The starting design is a 72-residue minibinder with no reliably predicted position on its target, an uncharacterized protein encoded in the nifH2 5' region of Methanosarcina barkeri.

Target sequence, possibly one domain of the protein: MIPEASYDVVVVGAGPAGSTAAMYAAKNGASVLLLDKKREIGSPIQCAGFLPDASEVQALLREAMLPDTLKNYPDSCVLQRIDNQRIFTPNCNIKEFAVRGAVLDRCRYDQFLAEQAARAGAELMIKTRVTKIEGTTVETSGVFGKYRIKAKAIIGADGPNSLVAKSKGLALTSGSRETRLLSNTR

Starting binder sequence: DKKYPIMTVFYKFKDEDGENNEGFFMFVAKSKDDEDRVKKRAKRFADELKERGVDAKLKEFNPKTGKSKWLN

Computed backbone of the complex, before any changes:
């Protein structure tokens, strides 16, 4: 039956954090279902965001493995390219640095990230709301009405009022600096 | 991040309030040997939706050409 009755990972919310988590979980061989309650990924958010060039990010995060989506994304996501920006450093006061990057259309970027998760092997189901989480079971509402899915891990990336966080014990911080999330596949 | 087809089933349905909704389910092959399984899986999903009276359409995206085609 489709969706399957169980997945290794269910990700709730297909924003940047959720799509990235789904992409990496799928790249590591997990069966992944990525859910979003919205009709369109990235809607209704109409905000721009600055993304430094990957080389700038790599220089700050020397040991991190950067997602390919920081290096390679369509030009259609770019609103403006920037050569210079002020930043606050941890060991210094306020400093001005030459920092190359782009101001992005977040709607297009979010759609691109969700596509990359799908290309990595995640299954993506839109207009599907998570209504309840009981232990390892995720209850959804969508085209089949109510549908229940078992998950070995549940990742909440659906905003400040995350149902996953309210269900306790299975929530992960969305948009997190939590590099420890990589270890969850083992 | 390999060059395997993406299969998408688009569907339209009425929710509990009688309002029209549009959604999709996306399937991606993990290998060349997985392509036939994924295509059959996507076709089965579309057929199941149609049997329940749901307006469903199946689309294949070819990542090598960047082009899509409707299947059905």
């Amino acid at each position: 039956m489709i969706p399957e009755a169980s997945y290794d990972v269910v990700v709730v919310g297909a924003g940047p954090a959720g799509s990235t988590a789904a992409m990496y979980a799928a790249k590591n061989g997990a069966s992944v279902l990525l859910l979003d309650k919205k009709r369109e990924i990235g809607s209704p958010i109409q905000c721009a965001g600055f993304l430094p060039d990957a080389s700038e990010v790599q220089a700050l995060l020397r040991e991190a493995m950067l997602p390919d989506t920081l290096k390679n994304y369509p030009d259609s996501c770019v609103l403006q390219r920037i050569d210079n920006q002020r930043i606050f450093t941890p060991n210094c006061n306020i400093k001005e640095f030459a920092v190359r990057g782009a101001v992005l259309d977040r709607c297009r970027y979010d759609q691109f990230l969700a596509e990359q998760a799908a290309r990595a092997g995640a299954e993506l189901m839109i207009k599907t709301r998570v209504t309840k989480i009981e232990g390892t079971t995720v209850e959804t509402s969508g085209v089949f009405g109510k549908y229940r899915i078992k998950a070995k891990a549940i990742i909440g990336a659906d905003g400040p009022n995350s149902l996953v966080a309210k269900s306790k014990g299975l929530a992960l911080t969305s948009g997190s600096r939590e590099t420890r999330l990589l270890s969850n596949t083992r | 991040d390999k060059k395997y087809p993406i299969m998408t089933v688009f569907y339209k349905f009425k929710d509990e309030d009688g309002e029209n909704n549009e959604g999709f389910f996306m399937f991606v092959a993990k290998s060349k040997d997985d392509e036939d399984r994924v295509k059959k899986r996507a076709k089965r999903f579309a057929d199941e939706l149609k049997e329940r009276g749901v307006d469903a359409k199946l689309k294949e995206f070819n990542p090598k050409t960047g082009k899509s085609k409707w299947l059905n």

All structures and binding outcomes here come from a structure prediction model, and none is measured. Each step makes one or two replacements in the best design so far and ranks the variant against it. Target residues are always marked as such, and all others belong to the binder.

Step 1. What happens with Y11F and F13W, both in the binder's first strand?

Result: Computed binding goes up. The binder now has a defined position, with F11 against target V143 and W13 against target K127, G142 and V143. The broad tryptophan ring plausibly covers these target loops well, although this step cannot divide the credit. Both replacements are carried forward.

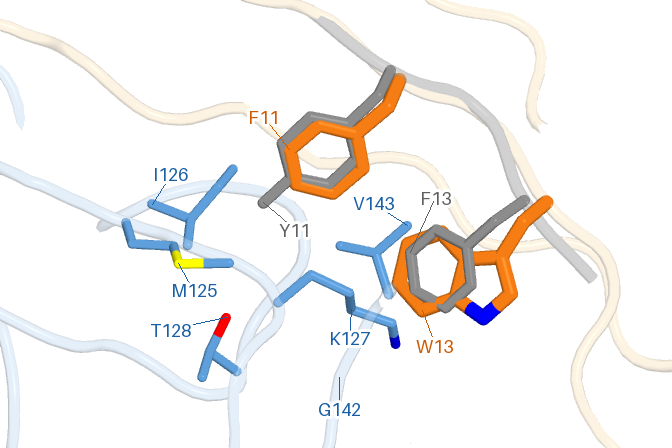
Y11F and F13W near target K127, G142 and V143, with old side chains in gray, new ones in orange and target residues in blue. Here and below, any dashes link polar atoms that lie close in one sampled model; the description keeps to bonds found in a majority of the models.

Step 2. How does L49Y, in the first helix, fare?

Result: There is a large predicted loss. L49 rests against target V143 and F144, whereas the tyrosine variant cannot be placed reliably. A longer, rigid side chain with a polar tip may not fit this nonpolar spot. L49 stays.

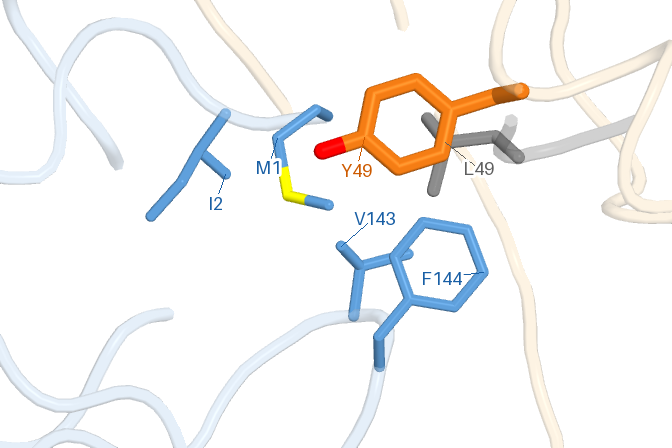
L49Y beside target V143 and F144.

Step 3. What follows from F25R in the second strand together with V54F in a loop?

Result: Predicted binding is greatly reduced. F25 lies against target P3, L33, E123 and M125, and V54 meets target V143, but the variant has no dependable pose. Arginine may bury a charge among mostly nonpolar neighbors, or phenylalanine may crowd target V143. Neither is kept.

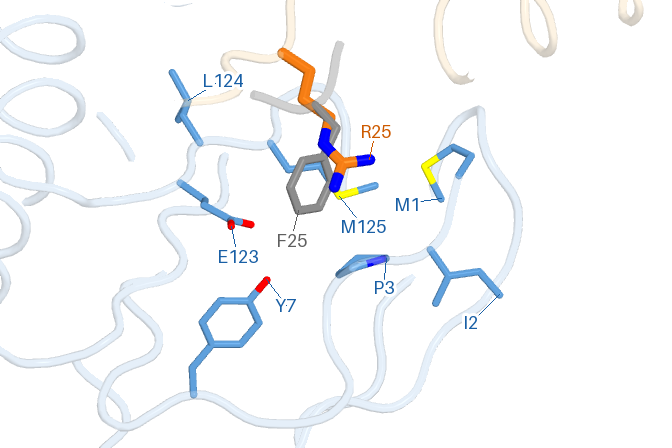
F25R near target P3, E123 and M125.

Step 4. What do W13L in the first strand and M26Y in the second do?

Result: The pair is predicted to be severely damaging. Beforehand, W13 covers target K127, G142 and V143, while M26 touches target L124 and shares a backbone hydrogen bond with it. Afterward, the binder's position is uncertain. Leucine may cover too little surface, tyrosine may be too bulky, or both. The pair is dropped.

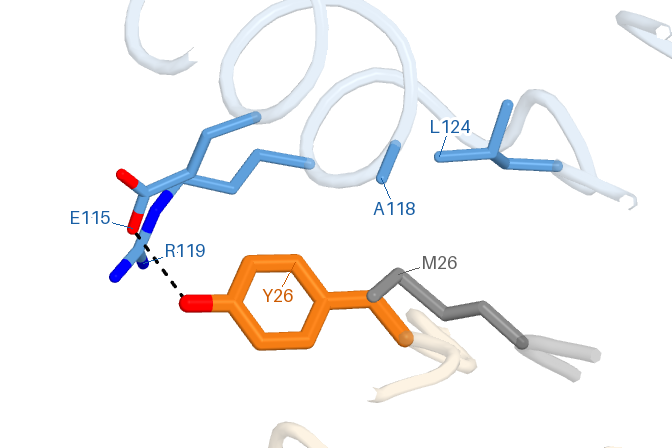
M26Y among target E115, A118, R119 and L124.

Step 5. What about M26I alone?

Result: Computed binding goes down sharply. No trustworthy pose remains to preserve the contact with target L124. Isoleucine is also hydrophobic, so shape probably matters: flexible, unbranched methionine may settle where a branched side chain cannot. M26 stays.

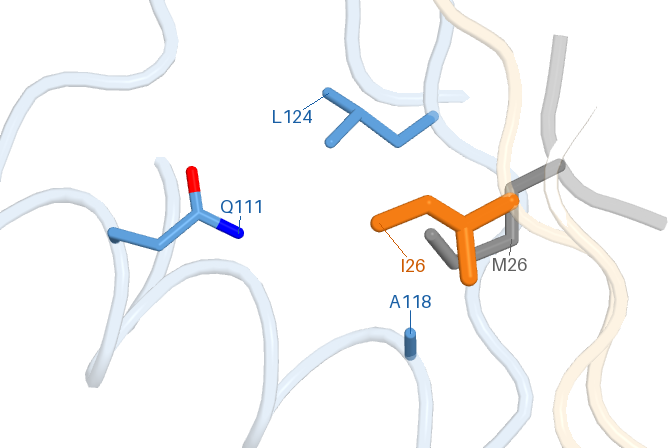
M26I near target Q111, A118 and L124.

Step 6. How does the design respond to F24I in the second strand?

Result: This is computed to be highly unfavorable. F24 lies on target L124 and I126 and forms a backbone hydrogen bond with the latter, while the isoleucine variant has no clear placement. A flat ring may help hold the binder and target strands together. The replacement is discarded.

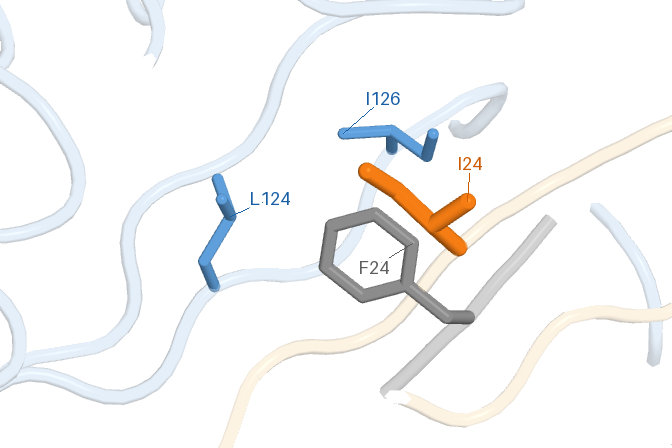
F24I beside target L124 and I126.

Step 7. What is the effect of F61Y in the third strand?

Result: Predicted binding is essentially unchanged. F61 only grazes target R119, and Y61 makes no consistent contact, as suits a peripheral position. Elsewhere, I6 and M26 gain contact with target E115, while F24 loses its backbone bond to target I126, shifts that may offset each other. F61 stays.

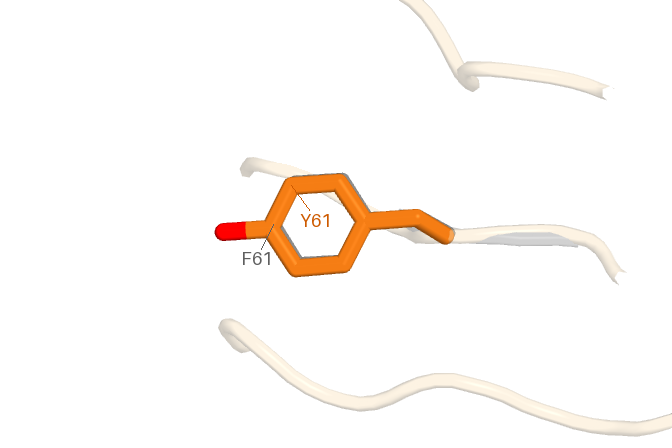
F61Y, with the old binder overlaid on the new pose and no target residue near enough to draw.

Step 8. What comes of the loop replacement K30S?

Result: Computed binding goes down. K30 brushes target A30, S31, V32 and G121, and with serine the pose becomes uncertain. Such faint contacts do not readily explain the loss. Serine is not kept.

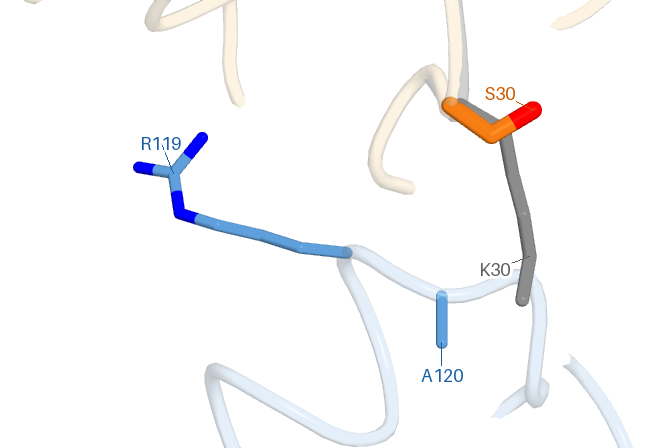
K30S near target R119 and A120, with the old binder overlaid on the new pose.

Step 9. How do F11Y in the first strand and R52K in the first helix fare?

Result: The pair is predicted to be tolerated. Y11 keeps the contact with target V143 and adds a hydrogen bond to the backbone of target I126. K52 leans on target F144 as arginine does, probably because both have long carbon stems. Tolerance of tyrosine hints that W13 matters more in step 1, though R52K clouds the comparison. Neither replacement is adopted.

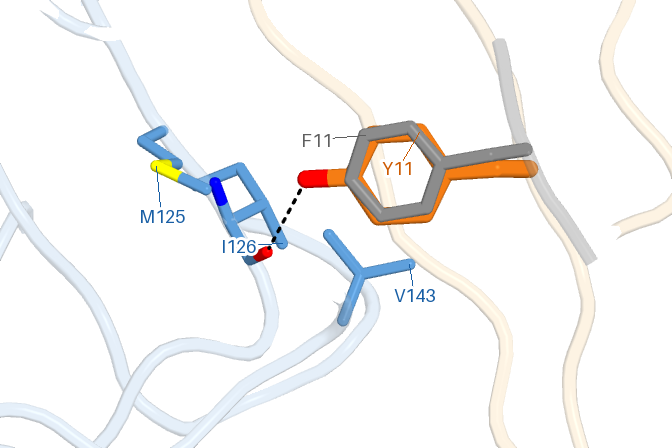
F11Y beside target M125, I126 and V143.

Step 10. What happens when the first helix takes F45V and D47N?

Result: Computed binding stays about level, though the variant's uncertain pose leaves room for doubt. F45 touches target I2 and F144, D47 has no regular target partner, and the new residues' contacts cannot be assigned. The best design so far stands.

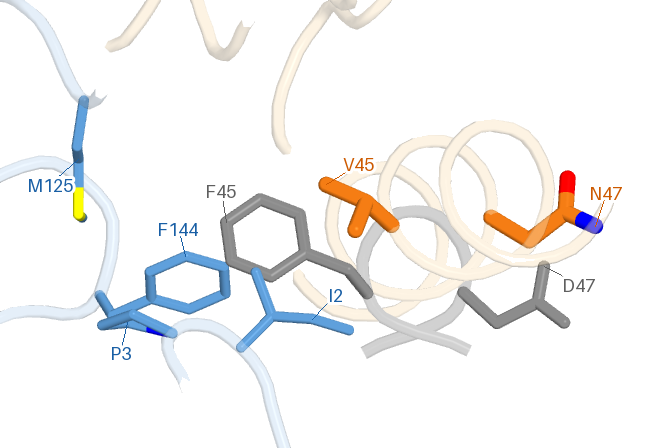
F45V and D47N with target I2, P3, M125 and F144.

Step 11. What does F45T do on its own?

Result: Predicted binding is reduced. The ring that meets target I2 and F144 is gone, and so is a reliable pose. Threonine resembles valine in size, so the contrast with step 10 suggests that its hydroxyl suits this oily patch poorly. It is not kept.

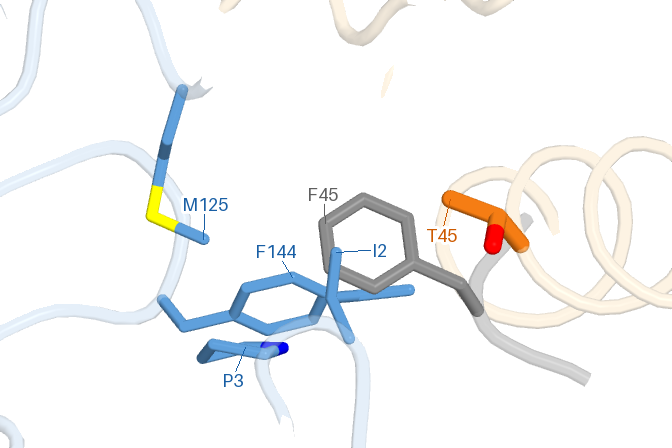
F45T near target I2 and F144.

Step 12. What if F24Y in the second strand accompanies F45V in the first helix?

Result: Predicted binding is improved. Y24 retains the backbone bond and packing with target I126, though it no longer rests on target L124. V45 keeps target I2 but gives up target F144, which F25 now reaches. M26 also gains target A118, and F27 gains target E123. The interface may be settling into a better fit, but neither replacement can be credited alone. Both are carried forward.

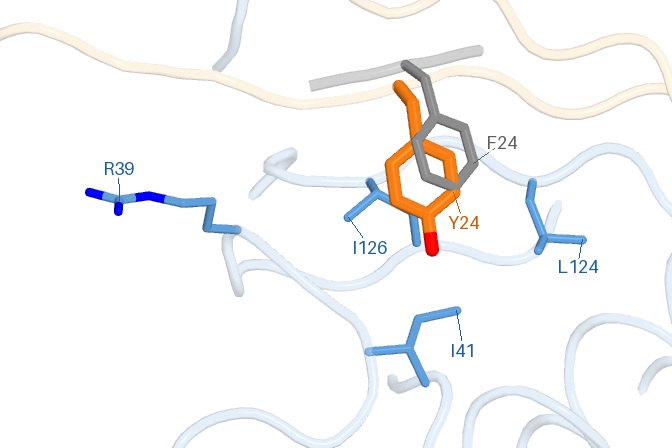
F24Y among target R39, I41, L124 and I126.

Step 13. How does the loop replacement K30T turn out?

Result: It is computed to be favorable. K30 by now rests on target G121, whereas T30 only skims target R119, A120 and G121, so the contacts do not explain the gain. Given the loss with serine in an earlier background, shortening alone seems insufficient, and threonine's branch may help shape the loop. T30 is carried forward.

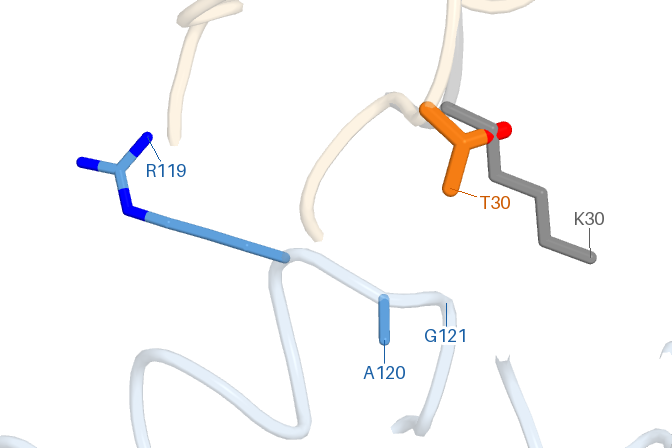
K30T beside target R119, A120 and G121.

Step 14. What does F27K do in the second strand?

Result: It brings a predicted gain. Both side chains lie against target E123, but lysine also forms a salt bridge with it. Its carbon stem can preserve packing while its positive tip meets the acid, a likely reason for the gain. Nearby, F11 picks up target M125, and F25 trades target F144 for target E123. K27 is carried forward.

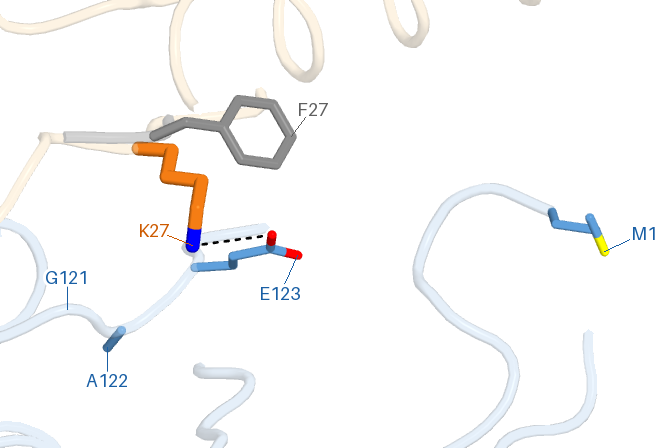
F27K near target G121, A122 and E123.

Step 15. What follows from F10P in the first strand and T30I in a loop?

Result: Predicted binding is about the same. Position 10 has no steady target partner either way, and I30 skims target R119, A120 and G121 just as T30 does. Isoleucine shares threonine's branching, which fits the idea from step 13. Proline often disrupts strands, but no net cost appears here. Neither replacement is adopted.

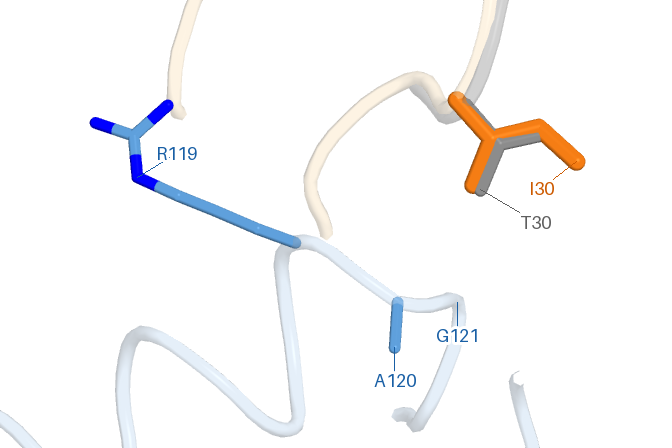
T30I beside target R119, A120 and G121.

Step 16. How do K2P, in the loop starting the chain, and L49A, in the first helix, fare?

Result: They are predicted to be tolerated. P2 gives up a faint contact with target R119. A49 keeps target F144 but loses target V143, while R52 gains a hydrogen bond to the backbone of target F144. Alongside step 2, this suggests that position 49 accepts shrinking more readily than enlargement. The best design so far stands.

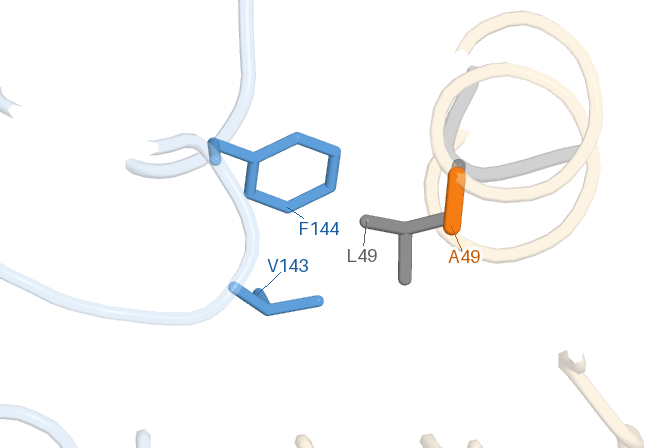
L49A beside target V143 and F144.

Step 17. What about K2E in that same loop, with E60M in the third strand?

Result: Computed binding holds steady. Where K2 scarcely reaches target R119, E2 rests against it and hydrogen-bonds to it through the binder's backbone. Position 60 has no consistent contact before or after. Extra contacts at the rim may be worth little because water competes for them. Neither replacement is kept.

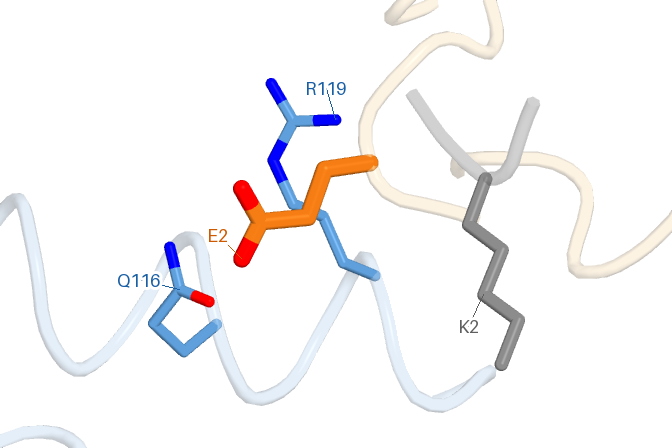
K2E near target Q116 and R119.

Step 18. What is the effect of A29M in a loop and V45T in the first helix?

Result: The pair is predicted to be damaging. M29 loses alanine's light touch on target R119. T45 keeps target I2, adds a hydrogen bond to its backbone and reaches target F144. However, K27 loses its salt bridge to target E123, and M26 leaves target A118. These losses may outweigh the new contacts. The outcome echoes step 11, but A29M could also be responsible. Both are dropped.

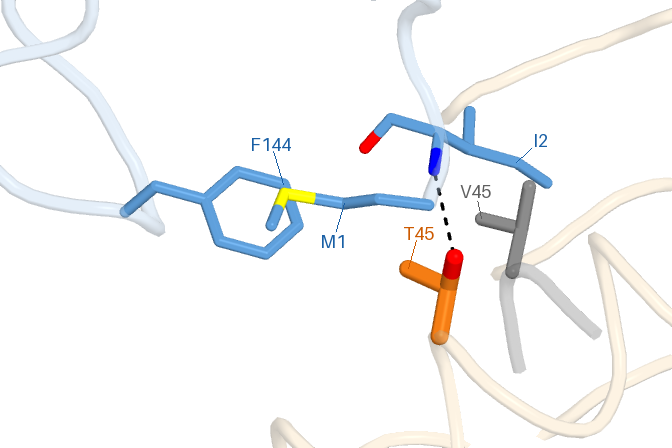
V45T near target M1, I2 and F144.

Step 19. What happens with V28A, in the loop after the second strand?

Result: Predicted binding is effectively unchanged. V28 touches target A118 and R119, while alanine keeps only the former, suggesting that the latter contact is dispensable. V28 stays.

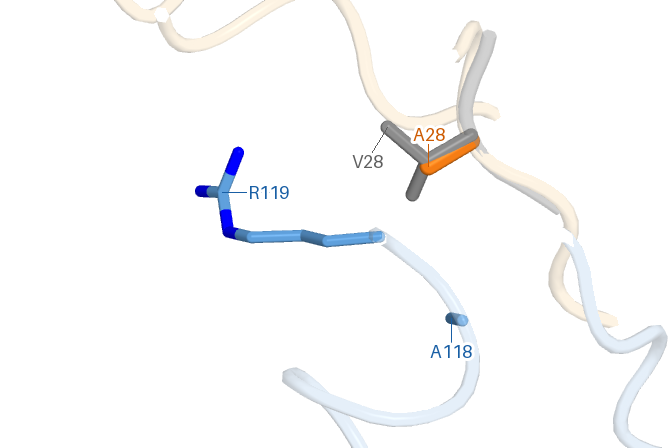
V28A beside target A118 and R119.

The best design overall is the one from step 14, carrying Y11F, F13W, F24Y, F27K, K30T and F45V. Its predicted binding is far better than that of the start, and its interface is modelled with confidence.

Final binder sequence: DKKYPIMTVFFKWKDEDGENNEGYFMKVATSKDDEDRVKKRAKRVADELKERGVDAKLKEFNPKTGKSKWLN

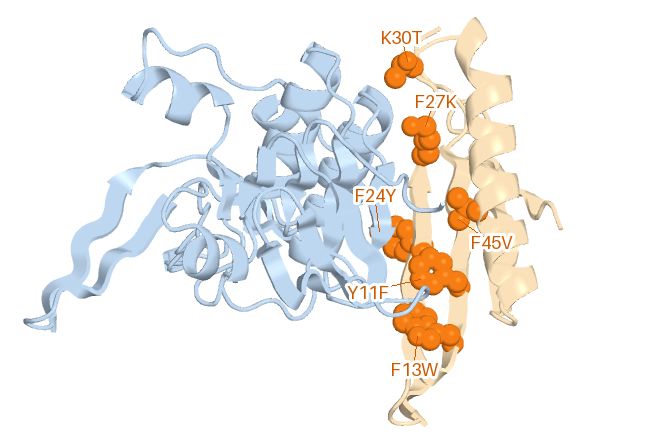
The whole final complex, with the target in pale blue, the binder in pale orange and side chains that differ from the start as orange spheres.

The predictions favor a binder whose second strand pairs with the target's, through backbone hydrogen bonds from positions 24 and 26 to target I126 and L124. Along that strand they favor an aromatic ring at 24, flexible methionine at 26 and lysine at 27, opposite target E123. F25 lies on target M125 and is probably best left nonpolar, though it is only replaced as part of a pair.

Around target V143 and F144, the favored arrangement has tryptophan at 13, phenylalanine or tyrosine at 11, and modest nonpolar side chains at 49 and 54. Valine at 45, in company with Y24, suits target I2, and threonine or isoleucine suits loop position 30. R41 adds salt bridges to target E4 and E123, although no step tests it.

The predictions argue against isoleucine at 24 or 26, tyrosine at 49, serine at 30 and threonine at 45. They also give little reason to chase extra hydrogen bonds at the rim, which repeatedly appear without a gain in computed binding.